A minibinder against a TraR/DksA family regulator

The starting design was a 90-residue minibinder that laid its second and third helices against a TraR/DksA family transcriptional regulator from Desulfuromonadales. All structures and binding effects described here were predicted by computation, not measured in a laboratory.

Target sequence: MENTIREKLRKRLLISREDLLAEVREQVSEAAELRDEGSADVADAGLTDDLREKLHLMSERQRERIFSIDAALEKLDAGTYGLCAECEEPIDVHRLEAWPEARLCVACKQEQEQREKARRGPGQGTL

Starting design: QIQFFMNLLREILRRAREHPHSSVEERHEYMDLFFRALENLLFFAEQERRRRAERGEEEGEEEEEEEEAMRRELDEIFEEGFEIYARAAN

Modelled complex:
Amino acid sequence: MENTIREKLRKRLLISREDLLAEVREQVSEAAELRDEGSADVADAGLTDDLREKLHLMSERQRERIFSIDAALEKLDAGTYGLCAECEEPIDVHRLEAWPEARLCVACKQEQEQREKARRGPGQGTL
Amino acid sequence: QIQFFMNLLREILRRAREHPHSSVEERHEYMDLFFRALENLLFFAEQERRRRAERGEEEGEEEEEEEEAMRRELDEIFEEGFEIYARAAN
């Protein structure tokens, strides 16, 4: 992988990270401002409502994505970026250009998804 | 049980301030513990609310003040915990 592509992907990873975190910071600041202003809506929120909102701001999915971004950045620093975490073969550059935080090559990603389907069985979300 | 998880959250923050994470995996583990503590805190706060409702208890002025103080501390804890996570790229 050329250095110019690698640095372009590093910049995209940093931007994606900041975009995710800036959204959370903004919501935290807005909640604090409303509380300081004595908003009746904020003042009426109970402890459980506050906790639910905090958990929604940083969902497990968002935390997993930030982890994948940070892992990719760490690999960029170590010089190991672009290797599949399962088979250690190079990940296709087109895949990384579409999804810079990808950990698995297409083949290993497909295998992971098949294992997950087998565990769940033919479950139907009917009802 | 609510006070236990408040203390756990305080301890998680103290450790993160004193021992900056050396790897991405270590940081993710601390954040996972932090959010699991929040989830448990929610669980026990819901349990307490249900128990009070079953007894027909109403919150007095003193209980409302205690809850508001805890909510303010949670805001500070969450803001600091988030900033440690957001900042700790290395």

The binder's second helix ran from Val24, beside target Phe67, to Leu42, among target Thr48, Leu51, Arg52 and Leu55. Its third helix set Arg71 against a target loop, paired Asp75 with target Arg35 and Lys54, and placed Phe78, Phe82 and Tyr85 along a largely hydrophobic surface. This was the first working design.

In trial 1, the V24G, R27L, R71S variant was predicted to perform on par with the working design. Gly24 gave up the packing against target Phe67, Leu27 lost the salt bridge to target Asp70, and Ser71 replaced a salt bridge to target Asp50 with a hydrogen bond. New contacts with target Leu47 and Leu51 may have compensated. The substitutions were not kept.

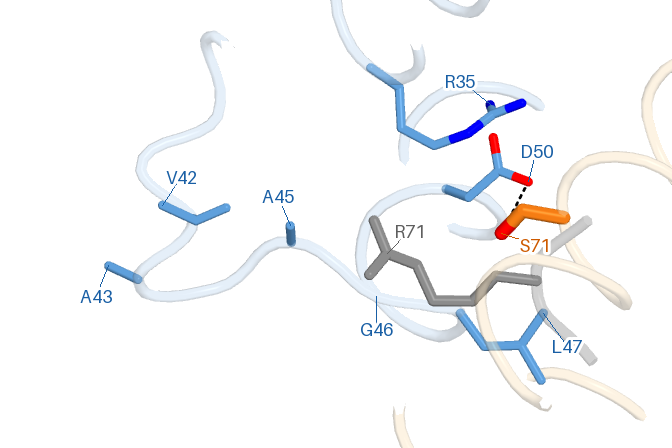
R71S near target Arg35, Leu47 and Asp50, with the old side chain gray, the new one orange and target residues blue. In every panel, a dashed line is a polar contact in that particular model; the description keeps to bonds found in a majority of the models.

After V24R, L74Q and Y85L in trial 2, the predicted affinity was far lower. The original side chains had rested on target Phe67, Leu51 and Met58, respectively. Putting polar groups at two hydrophobic contacts and removing a ring from the third may have cost too much, but the variant could not be placed reliably.

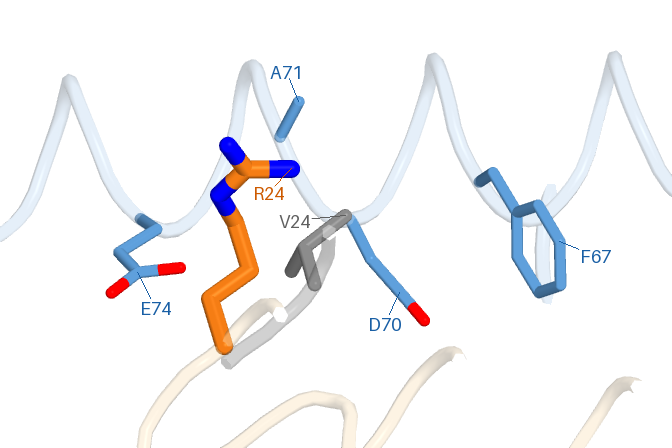
V24R beside target Phe67, Asp70 and Glu74.

In trial 3, the S23Y, E67Y form performed far worse than the working design in the predictions. Binder Ser23, in a loop, had only grazed target Glu74, while Glu67 had hydrogen-bonded to the backbone of target Leu47. No dependable pose emerged to show whether either bulky tyrosine was chiefly responsible.

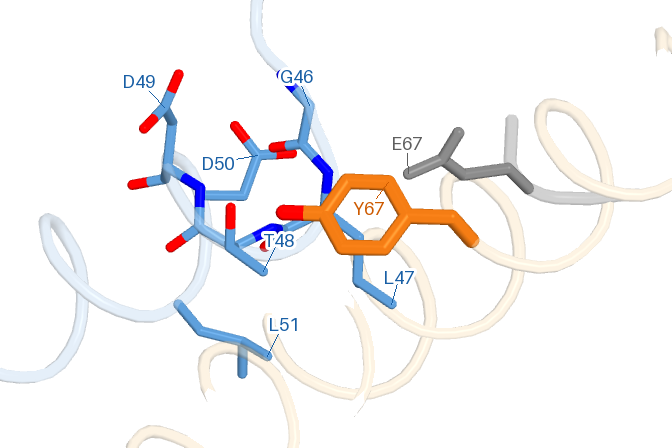
E67Y laid onto the earlier pose, near target Gly46, Leu47 and Thr48.

The D75Q, F78Y variant of trial 4 was computed to bind less well than the working design. Neutral Gln75 lost the salt bridges to target Arg35 and Lys54. Tyr78 left the phenylalanine's site at target Val28 and Lys54 for Leu55 and His56, hydrogen-bonding to the latter's backbone, and the binder shifted. Either the missing charge or the added hydroxyl could have unsettled it.

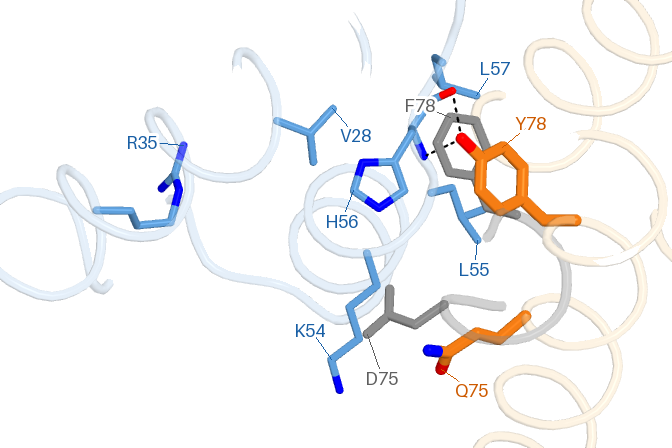
F78Y and D75Q among target Val28, Arg35, Lys54 and His56.

After A53E, R71A and F82L in trial 5, the expected affinity was about the same, and the working design stood. Binder position 53 made no lasting contact either way. Ala71 lost the arginine's bonds to the target loop and Asp50, while Leu82 kept target Val24, Arg25 and Met58 but not Leu21. Leucine apparently covered enough of the ring's hydrophobic site.

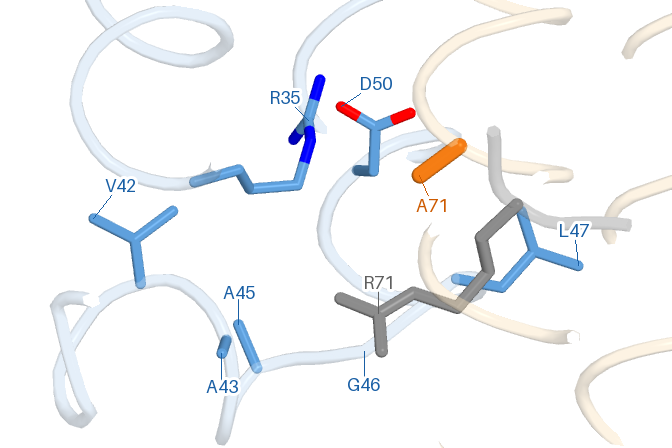
R71A near target Arg35, Ala45 and Asp50.

In trial 6, the F78Y, F82E form was predicted to perform far worse than the working design and had no trustworthy pose. The two phenylalanines had covered a patch including target Leu21, Val28 and Met58. Burying a hydroxyl or carboxylate means stripping away its water, which probably suited this patch poorly.

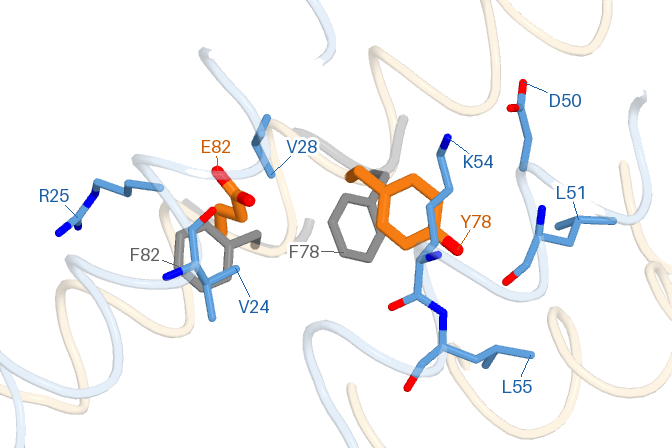
F82E and F78Y laid onto the earlier pose, near target Val24, Arg25, Val28 and Lys54.

The V24H, L41V variant of trial 7 was modelled as level with the working design and was set aside. His24 retained the valine's partners, added target Ala71 and hydrogen-bonded to target Glu74. The shorter Val41 still reached target Leu51, so both replacements seemed to do much the same job as before.

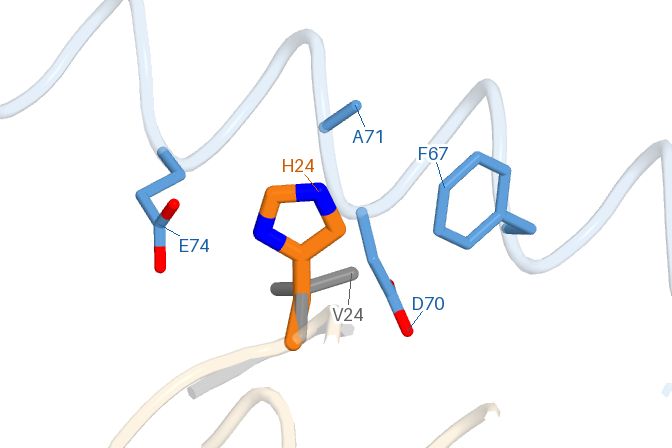
V24H beside target Phe67, Ala71 and Glu74.

After V24A, R27E and F78M in trial 8, the computed affinity fell steeply, and the binder's placement was uncertain. Binder Arg27 had paired with target Asp70, so a glutamate might have been repelled. Packing at target Phe67 and Val28 may also have suffered from the smaller Ala24 and ringless Met78, but these effects could not be separated.

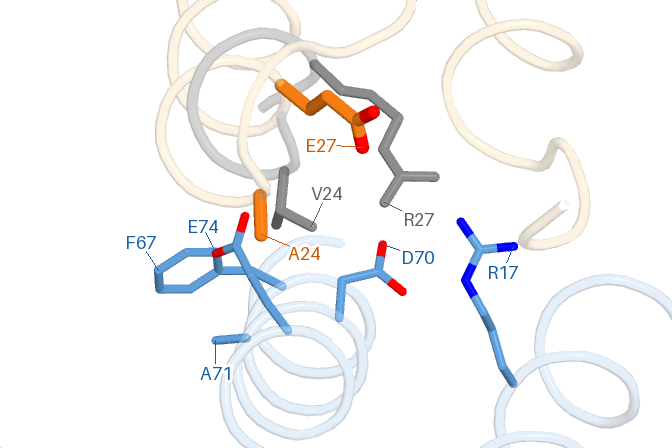
V24A and R27E near target Arg17, Phe67 and Asp70.

In trial 9, the V24L, M70V form was predicted to match the working design and was not adopted. Leu24 added target Ala71 but lost the backbone hydrogen bond to target Glu74, while Val70 touched target Leu47 as methionine had. Both sites appeared to accept a change in hydrophobic size.

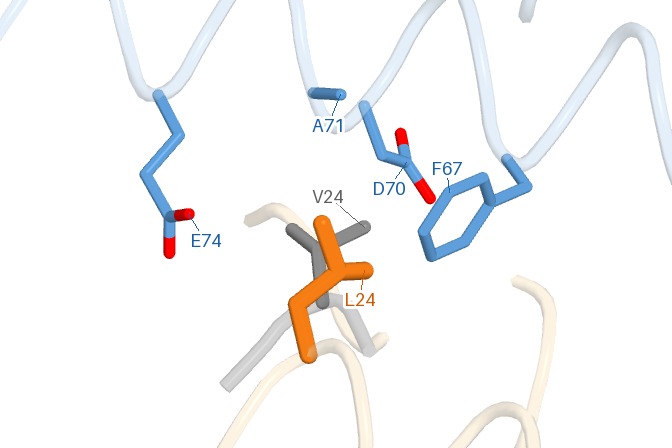
V24L beside target Phe67, Asp70, Ala71 and Glu74.

The F35M, R49E variant of trial 10 was predicted to perform better than the working design. On the second helix, flexible Met35 kept the ring's contacts with target Met58 and Arg63 and also reached Leu55. Glu49 preserved the hydrogen bond to target Thr48 while removing a positive charge near target Arg52, and binder Asp32 gained a salt bridge to target Arg63. Broader packing and reduced repulsion could each have helped. Both substitutions were carried forward.

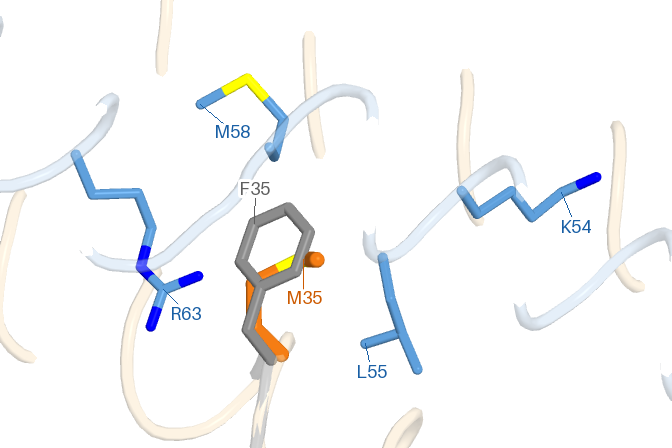
F35M among target Leu55, Met58 and Arg63.

After E68Q and F82I in trial 11, the modelled affinity was about that of the new working design, so neither was kept. Gln68 lost a salt bridge to target Arg35, and Ile82 held target Val24 and Met58 but released Leu21 and Arg25. Binder Tyr85 picked up target Leu21 and Arg17, perhaps offsetting the losses.

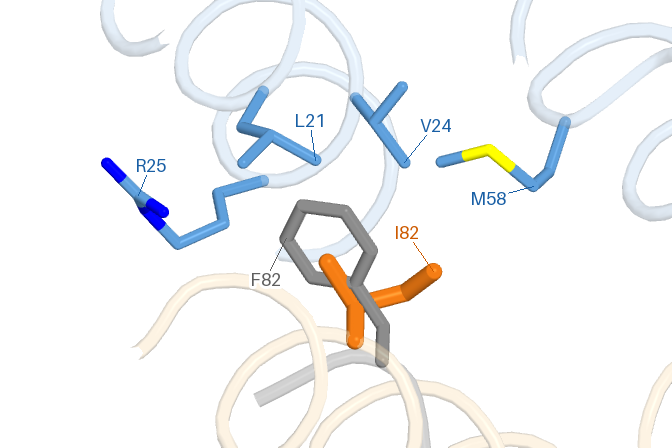
F82I near target Leu21, Val24, Arg25 and Met58.

In trial 12, the D32N, R71I, A86D form was computed to be on a par with the working design, which stayed unchanged. Asn32 turned the salt bridge with target Arg63 into a hydrogen bond, and Ile71 lay against target Gly46, Leu47 and Asp50 without the arginine's polar bonds. Asp86 paired with target Arg25 as binder Glu83 let go, suggesting an exchange with little net gain.

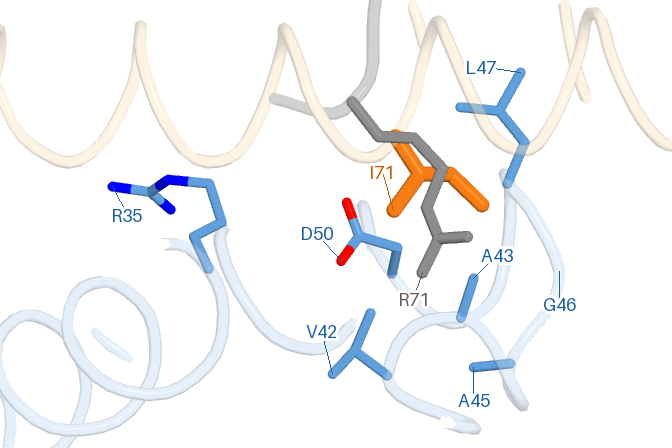
R71I beside target Gly46, Leu47 and Asp50.

The H28Y, M31W variant of trial 13 fared far worse than the working design in the predictions. Tyr28 stayed on target Phe67 and reached Arg63, but lost the histidine's contact with Ile66 and hydrogen bond to Asp70. Trp31 found no steady partner, whereas methionine had touched target Arg63. Two larger rings a helical turn apart may have fitted this surface poorly.

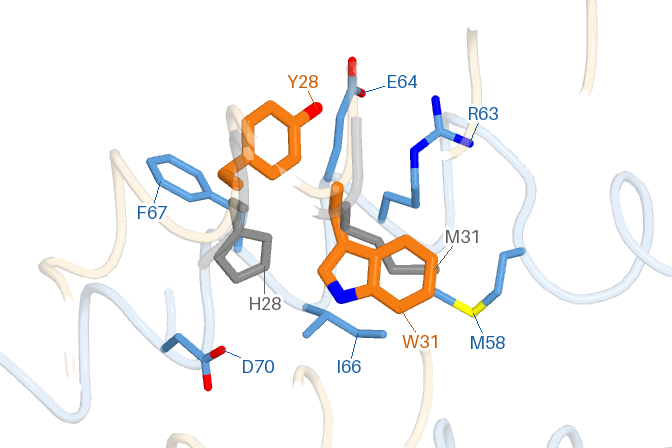
H28Y and M31W near target Arg63, Ile66, Phe67 and Asp70.

After V24A, E79L and F82L in trial 14, the predicted affinity was higher. Ala24 sat against target Phe67, Asp70 and Ala71, with a backbone hydrogen bond to Glu74. Leu79 kept target Val28 and added Arg25, whose long carbon chain can support hydrophobic packing. Leu82 gave up target Leu21, which binder Tyr85 took over. Since F82L had appeared in a neutral trial and V24A in a poor one, Leu79 was a plausible contributor, though it was never tested alone. All three entered the working design.

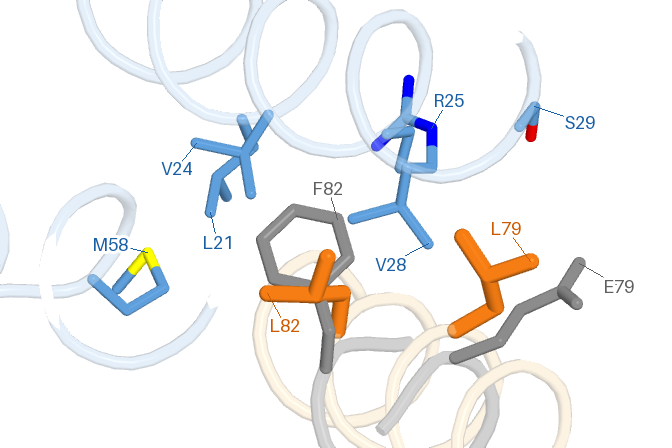
F82L and E79L among target Val24, Arg25, Val28 and Met58.

In trial 15, the L41F, L74K, Y85D form was expected to bind far more weakly than the updated working design, and no reliable arrangement was found. Both leucines had touched target Leu51, and Tyr85 had covered target Leu21, Met58 and Ile66. Charges at two hydrophobic contacts were a likely burden, and the larger Phe41 may have added to it.

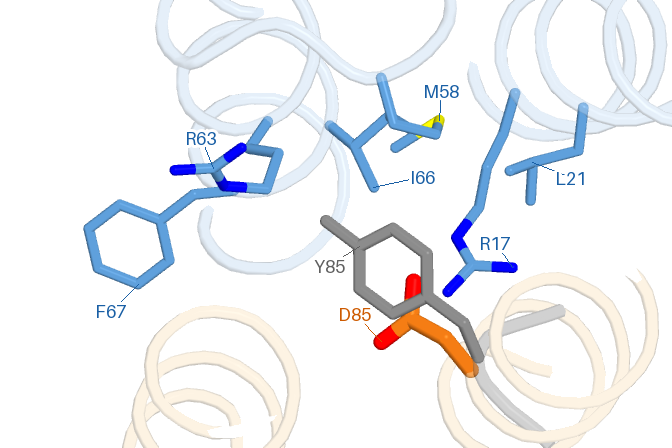
Y85D laid onto the earlier pose, near target Leu21, Met58 and Ile66.

The R36K, E39Y, E49W variant of trial 16 was predicted to perform much like the working design and was not retained. Binder position 36 remained without a steady contact, and Tyr39 leaned on target Leu55 as glutamate had. Trp49 lost the hydrogen bond to target Thr48, suggesting that this bond was dispensable.

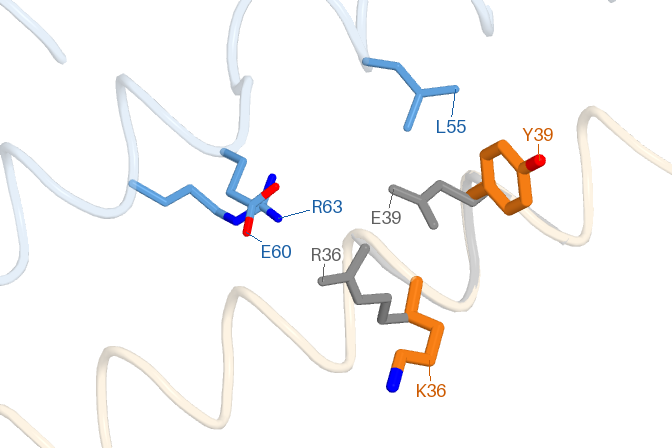
E39Y and R36K with target Leu55, Glu60 and Arg63.

After M35I, E67P and M70E in trial 17, the computed affinity was essentially unchanged, and the working design stood. Ile35 kept target Leu55 and Arg63 but lost Met58. Pro67 dropped the hydrogen bond to target Leu47, which binder position 70 only brushed before and after. Proline often disrupts helices, and the contacts did not explain why it was tolerated here.

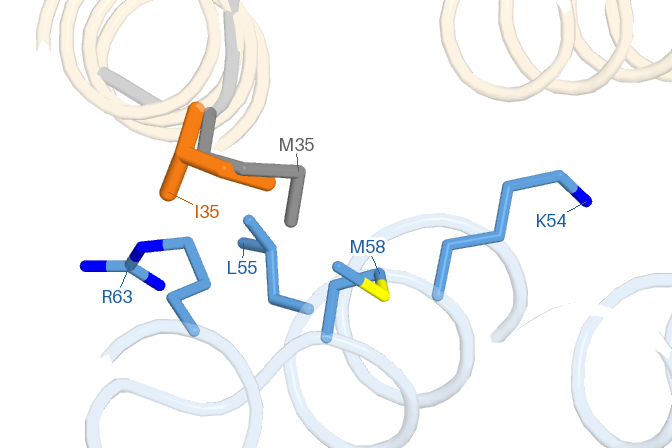
M35I among target Leu55, Met58 and Arg63.

In trial 18, the L74F, Y85F, N90E form was modelled as worse than the working design. Phe74 retained target Leu51 and Lys54, and the binder's terminal residue stayed clear of the interface. Phe85, however, lost the tyrosine's packing on target Leu21, Met58 and Ile66 and its backbone hydrogen bond to Arg17. That loss seemed the likeliest cause, although extra bulk at position 74 could also have mattered.

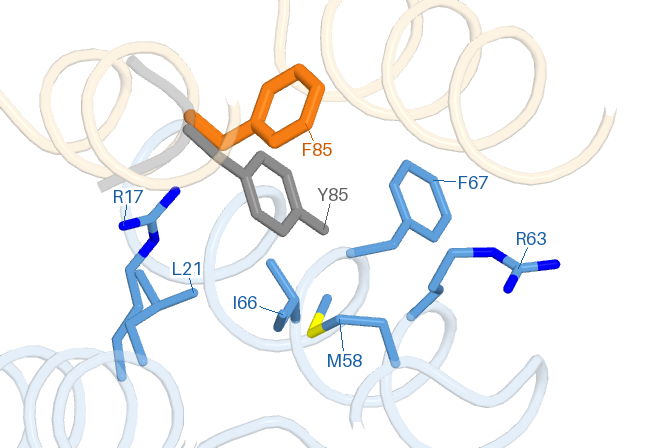
Y85F near target Arg17, Leu21, Met58 and Ile66.

The L41A, R71L, L82I variant of trial 19 was predicted to perform worse than the working design. Ala41 no longer reached target Leu51, and Ile82 kept only target Met58. Leu71 touched target Leu47 and Thr48 but lost the hydrogen bond to the Ala45 backbone. Because Ile82 and several replacements of Arg71 had been tolerated earlier, the gap at position 41 was a reasonable suspect.

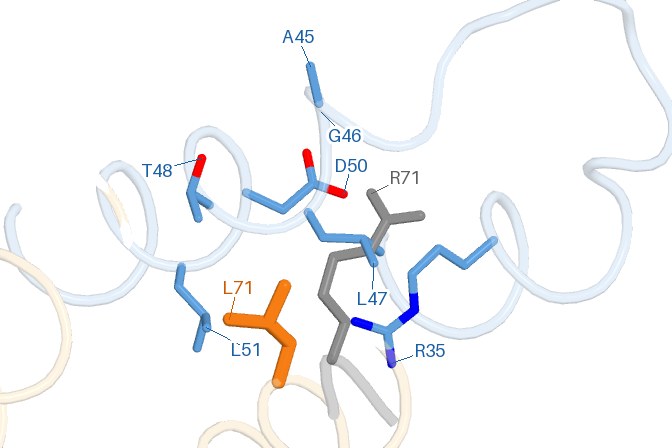
R71L beside target Ala45, Leu47 and Thr48.

The best design overall came from trial 14. It carried V24A, F35M, R49E, E79L and F82L, had a confidently modelled interface, and was predicted to bind far better than the start.

Final design: QIQFFMNLLREILRRAREHPHSSAEERHEYMDLFMRALENLLFFAEQEERRRAERGEEEGEEEEEEEEAMRRELDEIFLEGLEIYARAAN

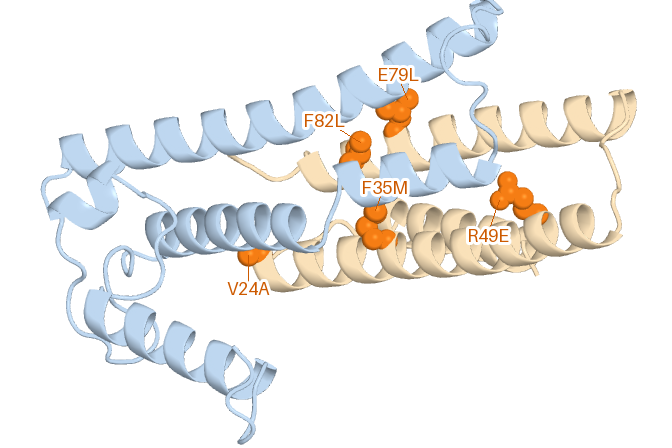
The final complex, with the target pale blue, the binder pale orange and side chains that differ from the start as orange spheres.

Against this target, the predictions favored a broad hydrophobic face across two helices. Binder Leu38, Leu41, Leu42 and Leu74 surrounded target Leu51, and Met35 spanned target Leu55, Met58 and Arg63. Binder Phe78, Leu79 and Leu82 covered the patch around target Val24, Arg25 and Val28, while Tyr85 lay on target Leu21, Met58 and Ile66. Around this face, the favored design paired Arg27 with target Asp70, Asp32 with target Arg63, Glu46 with target Arg52, and Asp75 with target Arg35 and Lys54, and it had no positive charge at position 49. Binder position 71 accepted varied side chains, and position 24 several uncharged ones.

The predictions argued against polar or charged residues at binder positions 74 and 82, replacing Phe78 or Tyr85, trimming position 41 to alanine, reversing the charge at 27, neutralizing Asp75, and placing large rings at both 28 and 31 or both 23 and 67. Every trial combined substitutions, so each single-position preference remained an inference.